The target was PurS, a subunit of phosphoribosylformylglycinamidine synthase: MNANVTVYVSLKEGVLDPQGSAVEKSLHQLGYESVADVRVGKTMTLTMSGDSKEAIAKQVEAMCDQLLANPVIEDFTYEIEEVLSV

The starting binder was an antibody Fv: VH: EVKLVESGGGLGQPGGSLRLSCATSGFSLNGTLINWARQPPGKALEWLGFIVTVKDVSTTEYSASVKGRFTISRDNSQGILYLQMNTLRAEDSATYYCARSTRYGMSYWGQGTSVTVSS VL: DVLMTQTPLSLPVSLGDQASISCRFSQSLLDKHGKNYLEWYLQKSGQSPKLLIYKASNRFSGVPDRFSGSGSGTDFTLKISRVEAEDLGVYYCFQNKHLPYTFGGGTKLEIK

Predicted complex (target, then binder):
């Protein structure tokens, strides 16, 4: 099967996010005083093929653990969308 | 070559202070988590805390045994980490280590520095 | 806080014996990706600790295959299939799933 995979990577809870803090300060300066706890992450999109959704998920987990995320300080989630024929 | 070297150990007095250093080389501190641990003579290892820095902003965590007494920090311009030890107790007598966490665990350790708090 | 118990505290063996060390926890070390945040370390006399096993069952680079880690969730085991003289020392499990992180109390592997 063919699939589009979206991977979301962000800093783990409790790790301070300087980019998020800078965005929060800028939003406060623009008058958005109620904004708190801004977090900035990465999104990666992949086109993949594999035997099943489960096989693709296993590969995505391995890629995140080995390369796409830093497992010491980051978390990831992902979504798998099967590519349908027209 | 990844290297960590602890220093600043020695004799302290109860209620006093000491500052330990962990000199690092061969890697970037940005995005790197460094632990402090200790081992009293003849006793088990004890995790004390960590520091991790992202774009010059540091996150620290501490064990209950040292929270409020010890502070982990870094030098902004150098690859040096510090363990500030305040309100020393006899129970703080130990060999102190810094260790770098990688995806494989704490795979790099210093040789340790000895602290003795006289009674 | 996570409660943990490492057993035994002392493990006398003869060279060539199988050795087994256990760690148990009050909370699961398993994350949403199926990874167990449990590591095993060996500390030889006068040396810094050395990483043996990470994520419960993966041998670190250079660790002989006579070392194996197993278990999931709350119960974990380190096995040494044939103890050699270089394996003597104190073994520690370490959990880094729940703050504060904790080492086990240690197991001294020593000759009978």
């Amino acid at each position: 099967m063919n699939a589009n995979v979206t991977v979301y990577v962000s800093l783990k809870e409790g790790v301070l996010d300087p980019q998020g803090s800078a965005v929060e300060k800028s939003l406060h300066q623009l008058g958005y005083e109620s904004v708190a706890d801004v977090r900035v992450g990465k999104t990666m999109t992949l086109t993949m093929s594999g035997d099943s959704k489960e096989a693709i998920a296993k590969q995505v987990e391995a890629m995140c653990d080995q390369l796409l995320a830093n497992p010491v300080i980051e978390d990831f989630t992902y979504e798998i969308e099967e590519v349908l024929s027209v | 070559e990844v290297k960590l070297v602890e220093s600043g150990g020695g004799l302290g007095q109860p209620g006093g202070s000491l500052r330990l250093s962990c000199a690092t080389s061969g890697f970037s501190l940005n995005g790197t988590l460094i632990n402090w641990a200790r081992q009293p003579p003849g006793k088990a290892l004890e995790w004390l805390g960590f520091i991790v820095t992202v774009k010059d902003v540091s996150t620290t965590e501490y064990s209950a045994s040292v929270k409020g007494r010890f502070t982990i920090s870094r030098d902004n311009s150098q690859g040096i980490l510090y363990l500030q030890m305040n309100t020393l107790r006899a129970e703080d007598s130990a060999t102190y280590y810094c260790a770098r966490s990688t995806r494989y665990g704490m795979s790099y350790w210093g040789q340790g520095t000895s602290v003795t708090v006289s009674s | 806080d996570v409660l943990m118990t490492q057993t035994p505290l002392s493990l006398p063996v003869s060279l060539g014996d199988q050795a087994s060390i256990s760690c148990r926890f009050s909370q699961s070390l398993l994350d949403k990706h199926g990874k167990n945040y449990l590591e095993w370390y060996l500390q030889k006399s006068g040396q810094s600790p050395k990483l043996l096993i990470y994520k419960a069952s993966n041998r670190f680079s250079g660790v002989p295959d006579r070392f194996s880690g197993s278990g999931s969730g709350t119960d974990f085991t380190l096995k040494i299939s044939r103890v050699e003289a270089e394996d003597l020392g104190v073994y520690y499990c370490f959990q880094n799933k729940h703050l504060p992180y904790t080492f086990g109390g240690g197991t001294k592997l020593e000759i009978k």

The site combined target loop residues (Val15, Leu16, Asn70 to Ile73), helical residues (Pro18, Glu61, Asp65, Gln66) and strand residues (Leu11, Phe76). Antibody numbering is sequential along each chain. All structures and effects on binding were computed rather than measured.

## Variant 1

Heavy-chain Val52Ile/Lys55Glu came with light-chain Asn96Ser. Val52 had grazed target Val15 and Ile73, Lys55 had grazed Pro18 and Gln19, and Asn96 had no stable contact. Predicted binding went down sharply. No reliable pose emerged, so no single change could be blamed.

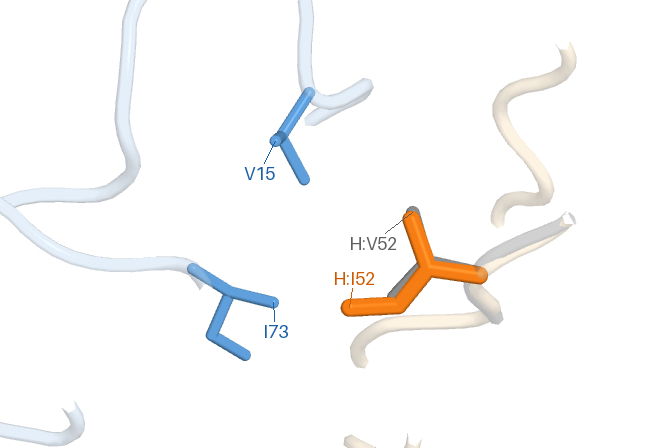
Heavy-chain Val52Ile overlaid on the earlier pose near Val15 and Ile73, with the old side chain gray, the new orange and target residues blue. Here and below, any dashes link polar atoms that lie close in one sampled model; some don't hold up in repeat predictions, and the text doesn't count them.

## Variant 2

In heavy-chain Val52Ala/Val54Asp/Ser101Gly, Val54 had rested against target Leu11 and Pro18, while Val52 and Ser101 made only glancing contacts. Per the model, affinity probably fell greatly. The complex could not be placed confidently; a carboxylate may have suited that nonpolar patch poorly.

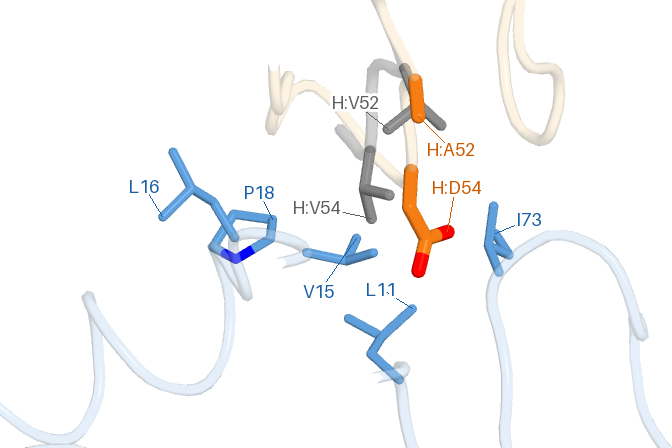
Heavy-chain Val52Ala/Val54Asp overlaid on the earlier pose near target Leu11, Val15, Pro18 and Ile73.

## Variant 3

Heavy-chain Lys55Glu/Ser101Met replaced residues that skimmed target Pro18 and Val72, respectively, and light-chain Lys55Arg replaced a salt-bridge partner of Asp65. The predicted grip tightened, making this the current lead. Glu55 packed against Pro18, Met101 against Val72 and heavy-chain Val52 against Ile73, while Arg55 kept the bridge. Fuller packing plausibly helped, though no change was isolated.

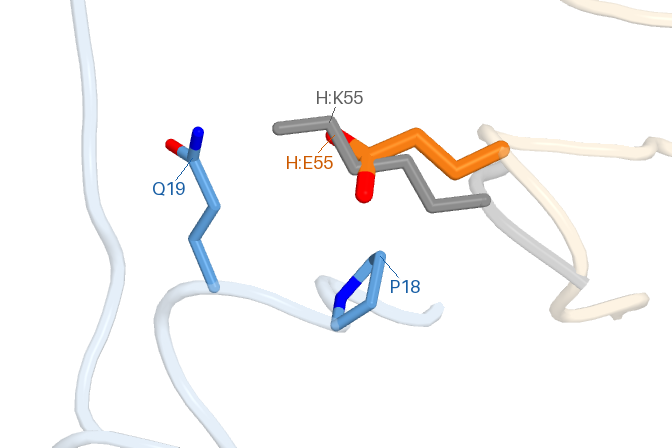
Heavy-chain Lys55Glu beside target Pro18 and Gln19.

## Variant 4

Heavy-chain Val57Met/Arg103Val joined light-chain Lys32Thr. Val57 had lain against target Leu16 and Pro18, Arg103 had hydrogen-bonded to the Asp65 backbone, and Lys32 had brushed Phe76 and Thr77. The binder was predicted to bind far more loosely, with no dependable pose. Valine's side chain cannot donate a hydrogen bond, which was one possible cause.

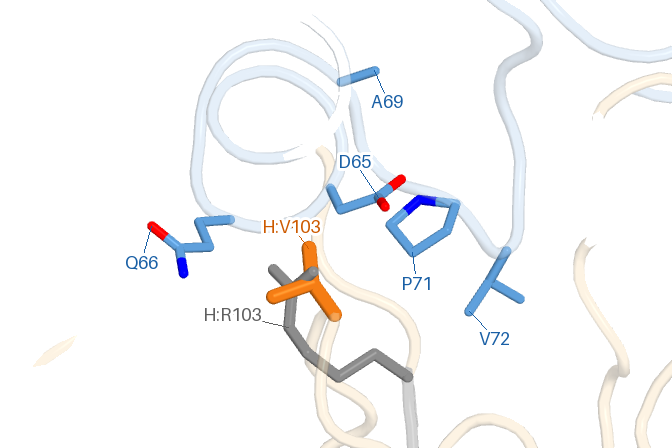
Heavy-chain Arg103Val near target Asp65, Gln66 and Pro71.

## Variant 5

Heavy-chain Val57Ala/Met101Ser and light-chain Arg55Lys altered contacts with target Leu16 and Pro18, Val72, and Asp65, respectively. Computed binding went down. Ala57 reached only Pro18, Ser101 scarcely met Val72, and Lys55 held no lasting contact. The shorter side chains apparently left the surface less well covered.

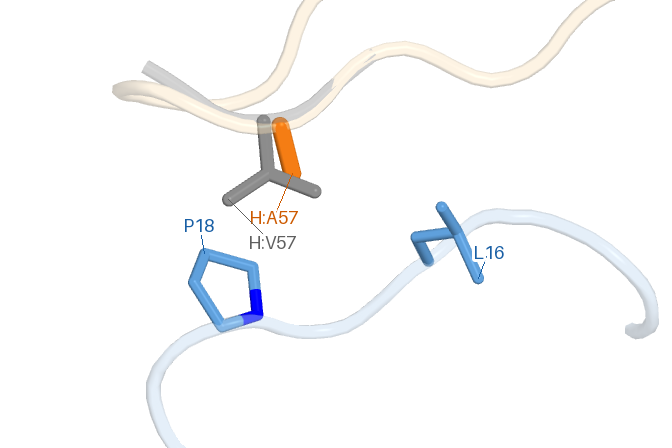
Heavy-chain Val57Ala beside target Leu16 and Pro18.

## Variant 6

Heavy-chain Leu33Trp changed a residue resting on target Val72. Modelled affinity dropped steeply. Tryptophan still touched Val72, so the contacts did not explain the loss, although its rigid bulk may have fitted poorly.

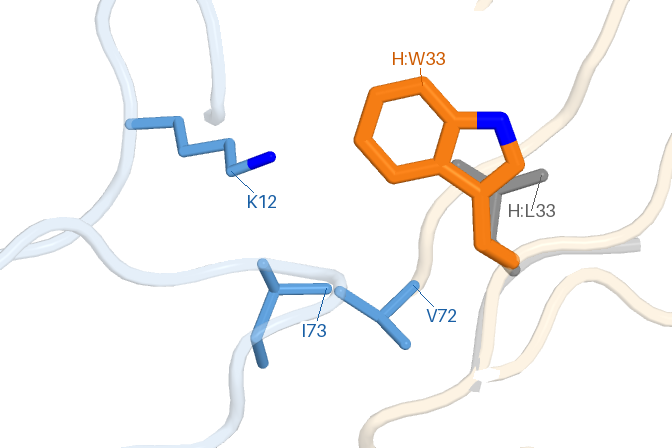
Heavy-chain Leu33Trp near target Lys12, Val72 and Ile73.

## Variant 7

Heavy-chain Leu33Ile/Val54Leu came with light-chain Tyr37Pro. Leu33 had contacted target Val72, Val54 had covered Leu11 and Pro18, and Tyr37 had grazed Lys12. The predicted grip loosened.

The pose shifted: Ile33 added Ile73, Leu54 moved to Ile73 and Glu74, and Pro37 made no stable contact. Heavy-chain Glu55, Val57 and Thr59 lost their packing on Pro18, Leu16 and Val15, respectively, and contacts gained elsewhere apparently did not compensate.

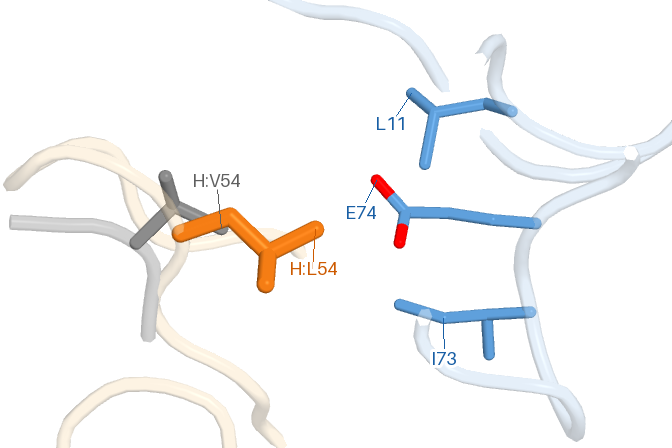
Heavy-chain Val54Leu near target Leu11, Ile73 and Glu74, with the old binder overlaid on the new pose.

## Variant 8

Heavy-chain Val52Ile, on its own, enlarged a residue lying against target Ile73. The binder was predicted to bind more tightly and became the current lead. Isoleucine reached both Val15 and Ile73, suggesting that its extra carbon filled a hydrophobic gap. The loss in variant 1 therefore probably reflected the accompanying changes or their combination.

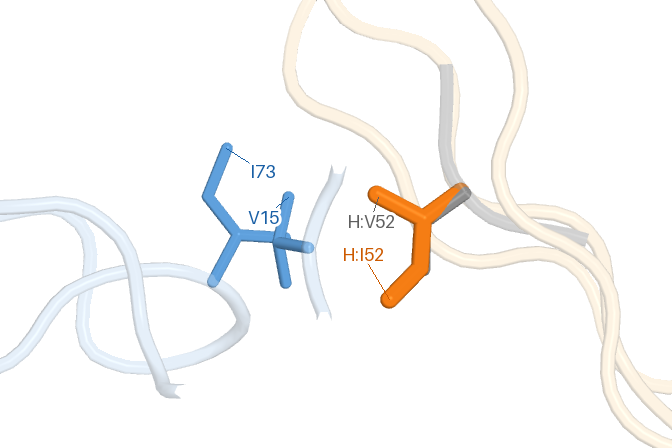
Heavy-chain Val52Ile beside target Val15 and Ile73.

## Variant 9

Heavy-chain Ser28Thr/Ile52Val joined light-chain His33Asn. Ser28 had no regular partner, Ile52 had spanned target Val15 and Ile73, and His33 had packed against and hydrogen-bonded to both Glu61 and Phe76, the latter through its backbone. Predicted binding went down greatly.

Asn33 kept Phe76 but lost Glu61, Val52 lost Val15, and heavy-chain Glu55 left Pro18. These losses probably outweighed the gains, which included a hydrogen bond from light-chain Tyr37 to target Lys12.

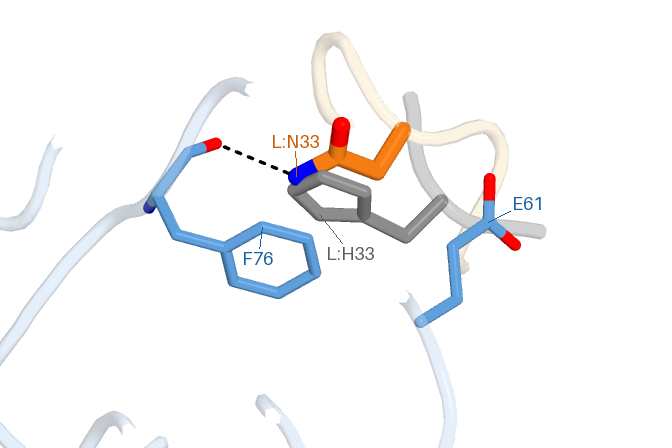
Light-chain His33Asn beside target Glu61 and Phe76.

## Variant 10

In heavy-chain Leu33Lys/Tyr104Phe/Ser107Thr, only Leu33 had steadily touched the target, at Val72. Per the model, affinity probably rose, and this became the current lead.

Lys33 still met Val72, presumably through its methylene groups, while Phe104 and Thr107 stayed off the target. Heavy-chain Arg103 traded packing on Asp65 for Pro71 and was salt-bridged to Asp65 in this design. The benefit may have been indirect and could not be assigned to one change.

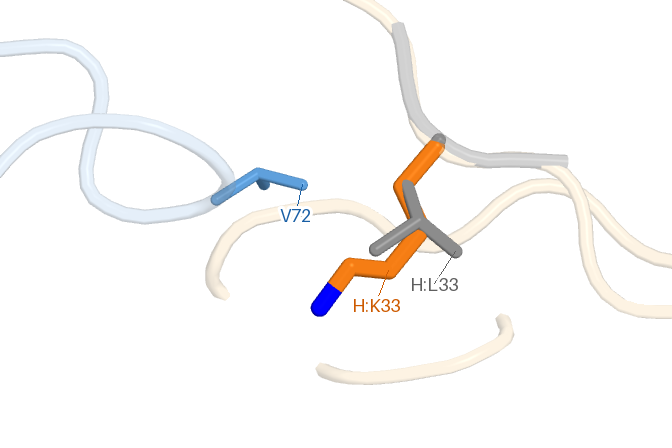
Heavy-chain Leu33Lys beside target Val72.

## Variant 11

Heavy-chain Lys33Leu/Ile52Val and light-chain Arg55Lys restored starting residues at contacts with target Val72, Val15 and Ile73, and Asp65, respectively. The predicted grip loosened greatly. Leu33 and Lys55 preserved their contacts, but Val52 only grazed Ile73. That lost packing probably contributed, in keeping with variant 8.

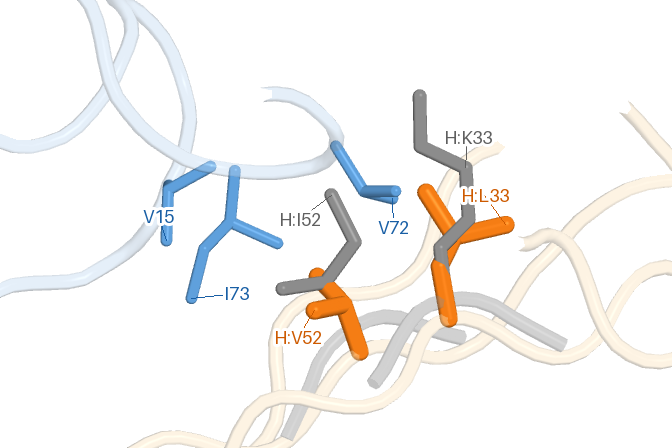
Heavy-chain Lys33Leu/Ile52Val near target Val15, Val72 and Ile73.

## Variant 12

Heavy-chain Ile52Phe put an aromatic ring where isoleucine had bridged target Val15 and Ile73. The binder was expected to bind much more loosely, and no credible pose was found. The gap seemingly had room for isoleucine but not for a phenyl ring.

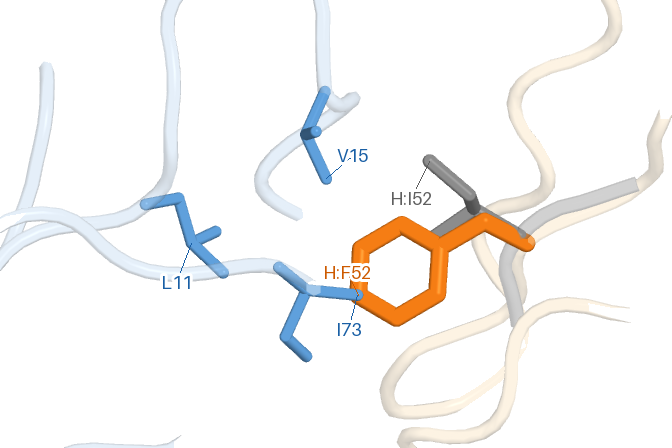
Heavy-chain Ile52Phe overlaid on the earlier pose near target Leu11, Val15 and Ile73.

## Variant 13

Heavy-chain Gly31Asn/Ser58Thr came with light-chain Arg55Leu. The Gly31 backbone had hydrogen-bonded to target Asn70, Ser58 had brushed Leu16, and Arg55 had paired with Asp65. Computed binding went down.

Asn31 kept the backbone bond and added Ile73, and Thr58 still brushed Leu16. However, Asp65 lost its salt bridges to both light-chain position 55 and heavy-chain Arg103, the likeliest cost.

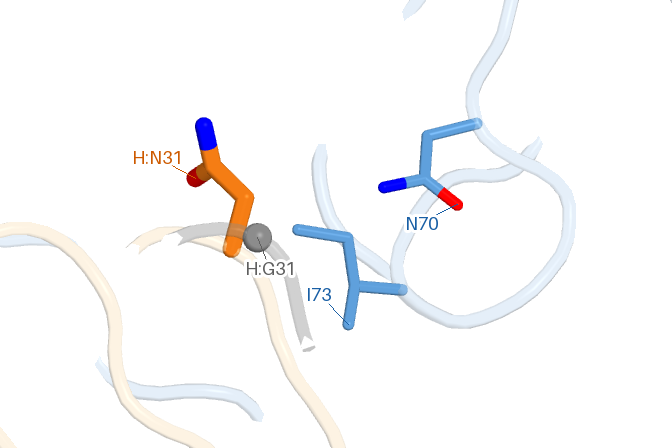
Heavy-chain Gly31Asn beside target Asn70 and Ile73.

## Variant 14

In heavy-chain Lys33Tyr/Glu55Asn/Thr102Trp, Lys33 had rested on target Val72, Thr102 had skimmed it, and Glu55 had contacted Pro18. Modelled affinity fell steeply, leaving no trustworthy pose. Two added aromatic side chains may have crowded Val72.

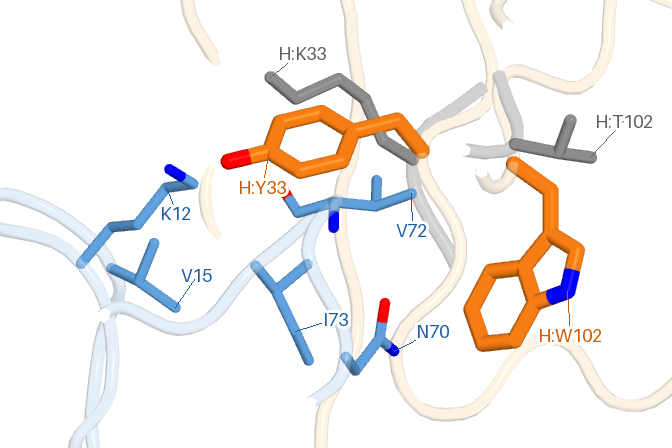
Heavy-chain Lys33Tyr/Thr102Trp overlaid on the earlier pose near target Asn70, Val72 and Ile73.

## Variant 15

Heavy-chain Arg103Thr replaced a residue that salt-bridged target Asp65 and lay against Pro71. The predicted grip loosened. Threonine retained Pro71 but lost the bridge, and heavy-chain Met101 came away from Val72. Arginine thus seemed to supply charge and also support nearby packing.

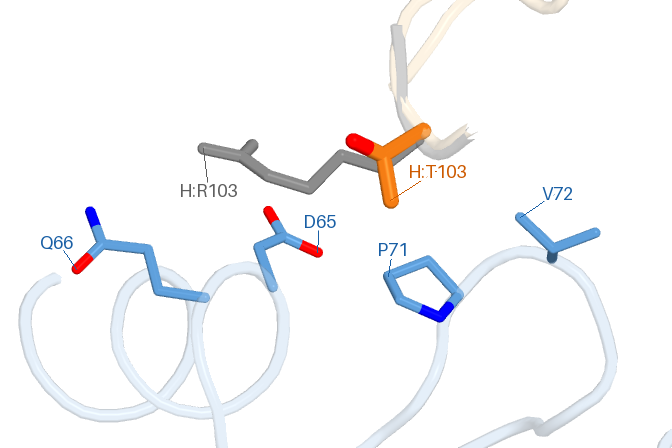
Heavy-chain Arg103Thr near target Asp65, Pro71 and Val72.

## Variant 16

Heavy-chain Arg103Ala trimmed the same partner of target Asp65 and Pro71 to a methyl group. The binder was predicted to bind more loosely. Alanine only grazed Pro71 and Val72, and Met101 again lost Val72, reinforcing the inference that length and charge mattered here.

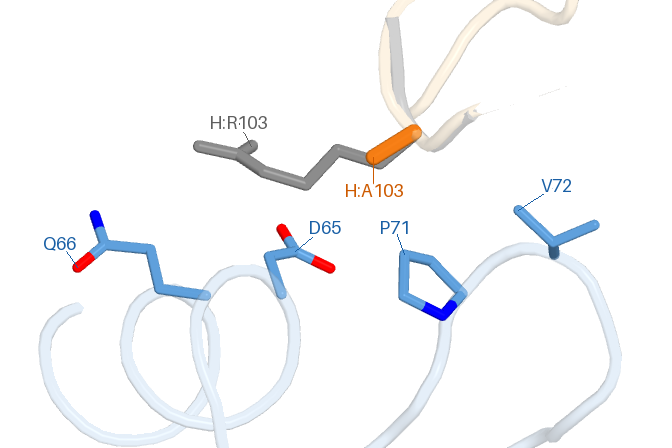
Heavy-chain Arg103Ala near target Asp65, Pro71 and Val72.

## Variant 17

Heavy-chain Gly31Leu/Val57Ala/Arg103Gly altered the backbone partner of target Asn70, the cover over Leu16 and Pro18, and a bridge to Asp65. Predicted binding went down sharply. Leu31 kept Asn70 and gained Ile73, but Ala57 lost Leu16 and Gly103 lost the bridge. Those two losses may have compounded.

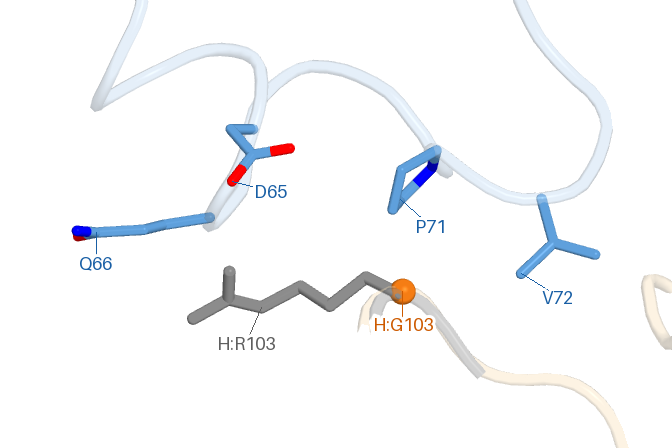
Heavy-chain Arg103Gly near target Asp65, Pro71 and Val72.

## Variant 18

Heavy-chain Lys33Arg/Thr59Pro joined light-chain Tyr37Gly. Lys33 had contacted target Val72, Thr59 had packed against Val15 and hydrogen-bonded to the Leu16 backbone, and Tyr37 had grazed Lys12. Per the model, affinity probably fell greatly, and the pose was uncertain. Proline lacks threonine's hydroxyl and constrains the backbone, offering one possible explanation.

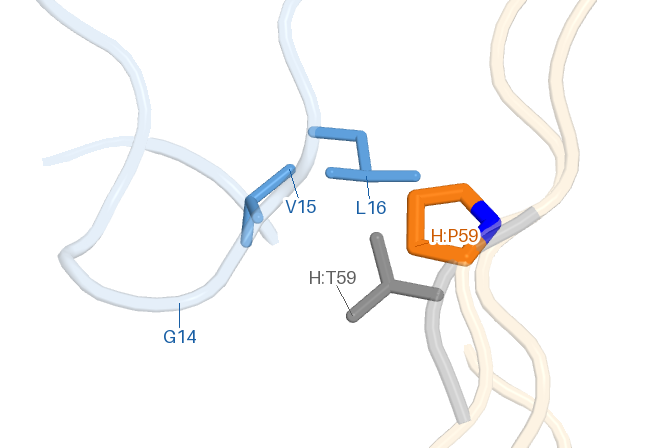
Heavy-chain Thr59Pro near target Gly14, Val15 and Leu16.

## What the predictions favored

The best design was variant 10, carrying heavy-chain Leu33Lys/Val52Ile/Lys55Glu/Ser101Met/Tyr104Phe/Ser107Thr and light-chain Lys55Arg. Its interface was confidently modelled, and it was predicted to bind far better than the start.

Its sequence was: VH: EVKLVESGGGLGQPGGSLRLSCATSGFSLNGTKINWARQPPGKALEWLGFIITVEDVSTTEYSASVKGRFTISRDNSQGILYLQMNTLRAEDSATYYCARMTRFGMTYWGQGTSVTVSS VL: DVLMTQTPLSLPVSLGDQASISCRFSQSLLDKHGKNYLEWYLQKSGQSPKLLIYRASNRFSGVPDRFSGSGSGTDFTLKISRVEAEDLGVYYCFQNKHLPYTFGGGTKLEIK

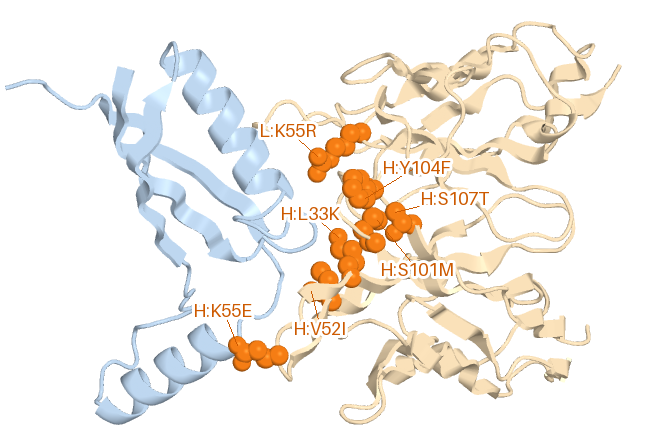
The final complex, with the target pale blue, the binder pale orange and side chains differing from the start as orange spheres.

The predictions favored closely fitted packing over the target's nonpolar surface. In the heavy chain, this meant isoleucine at 52 against Val15 and Ile73, valines at 54 and 57 around Pro18 and Leu16, and Glu55 beside Pro18. Flexible Lys33 and Met101 covered Val72, although neither was tested alone.

They also favored positive charge at target Asp65, from heavy-chain Arg103 and light-chain Arg55. Hydrogen bonds completed the interface: light-chain His33 to Glu61 and the Phe76 backbone, heavy-chain Thr59 to the Leu16 backbone, and the heavy-chain Gly31 backbone to Asn70.

The clearest changes to avoid were bulky aromatics at heavy-chain 33 or 52 and short, neutral residues at 103. Evidence from combined changes also argued against shrinking heavy-chain Val57, putting aspartate at heavy-chain 54 or proline at 59, and replacing light-chain His33 or Arg55.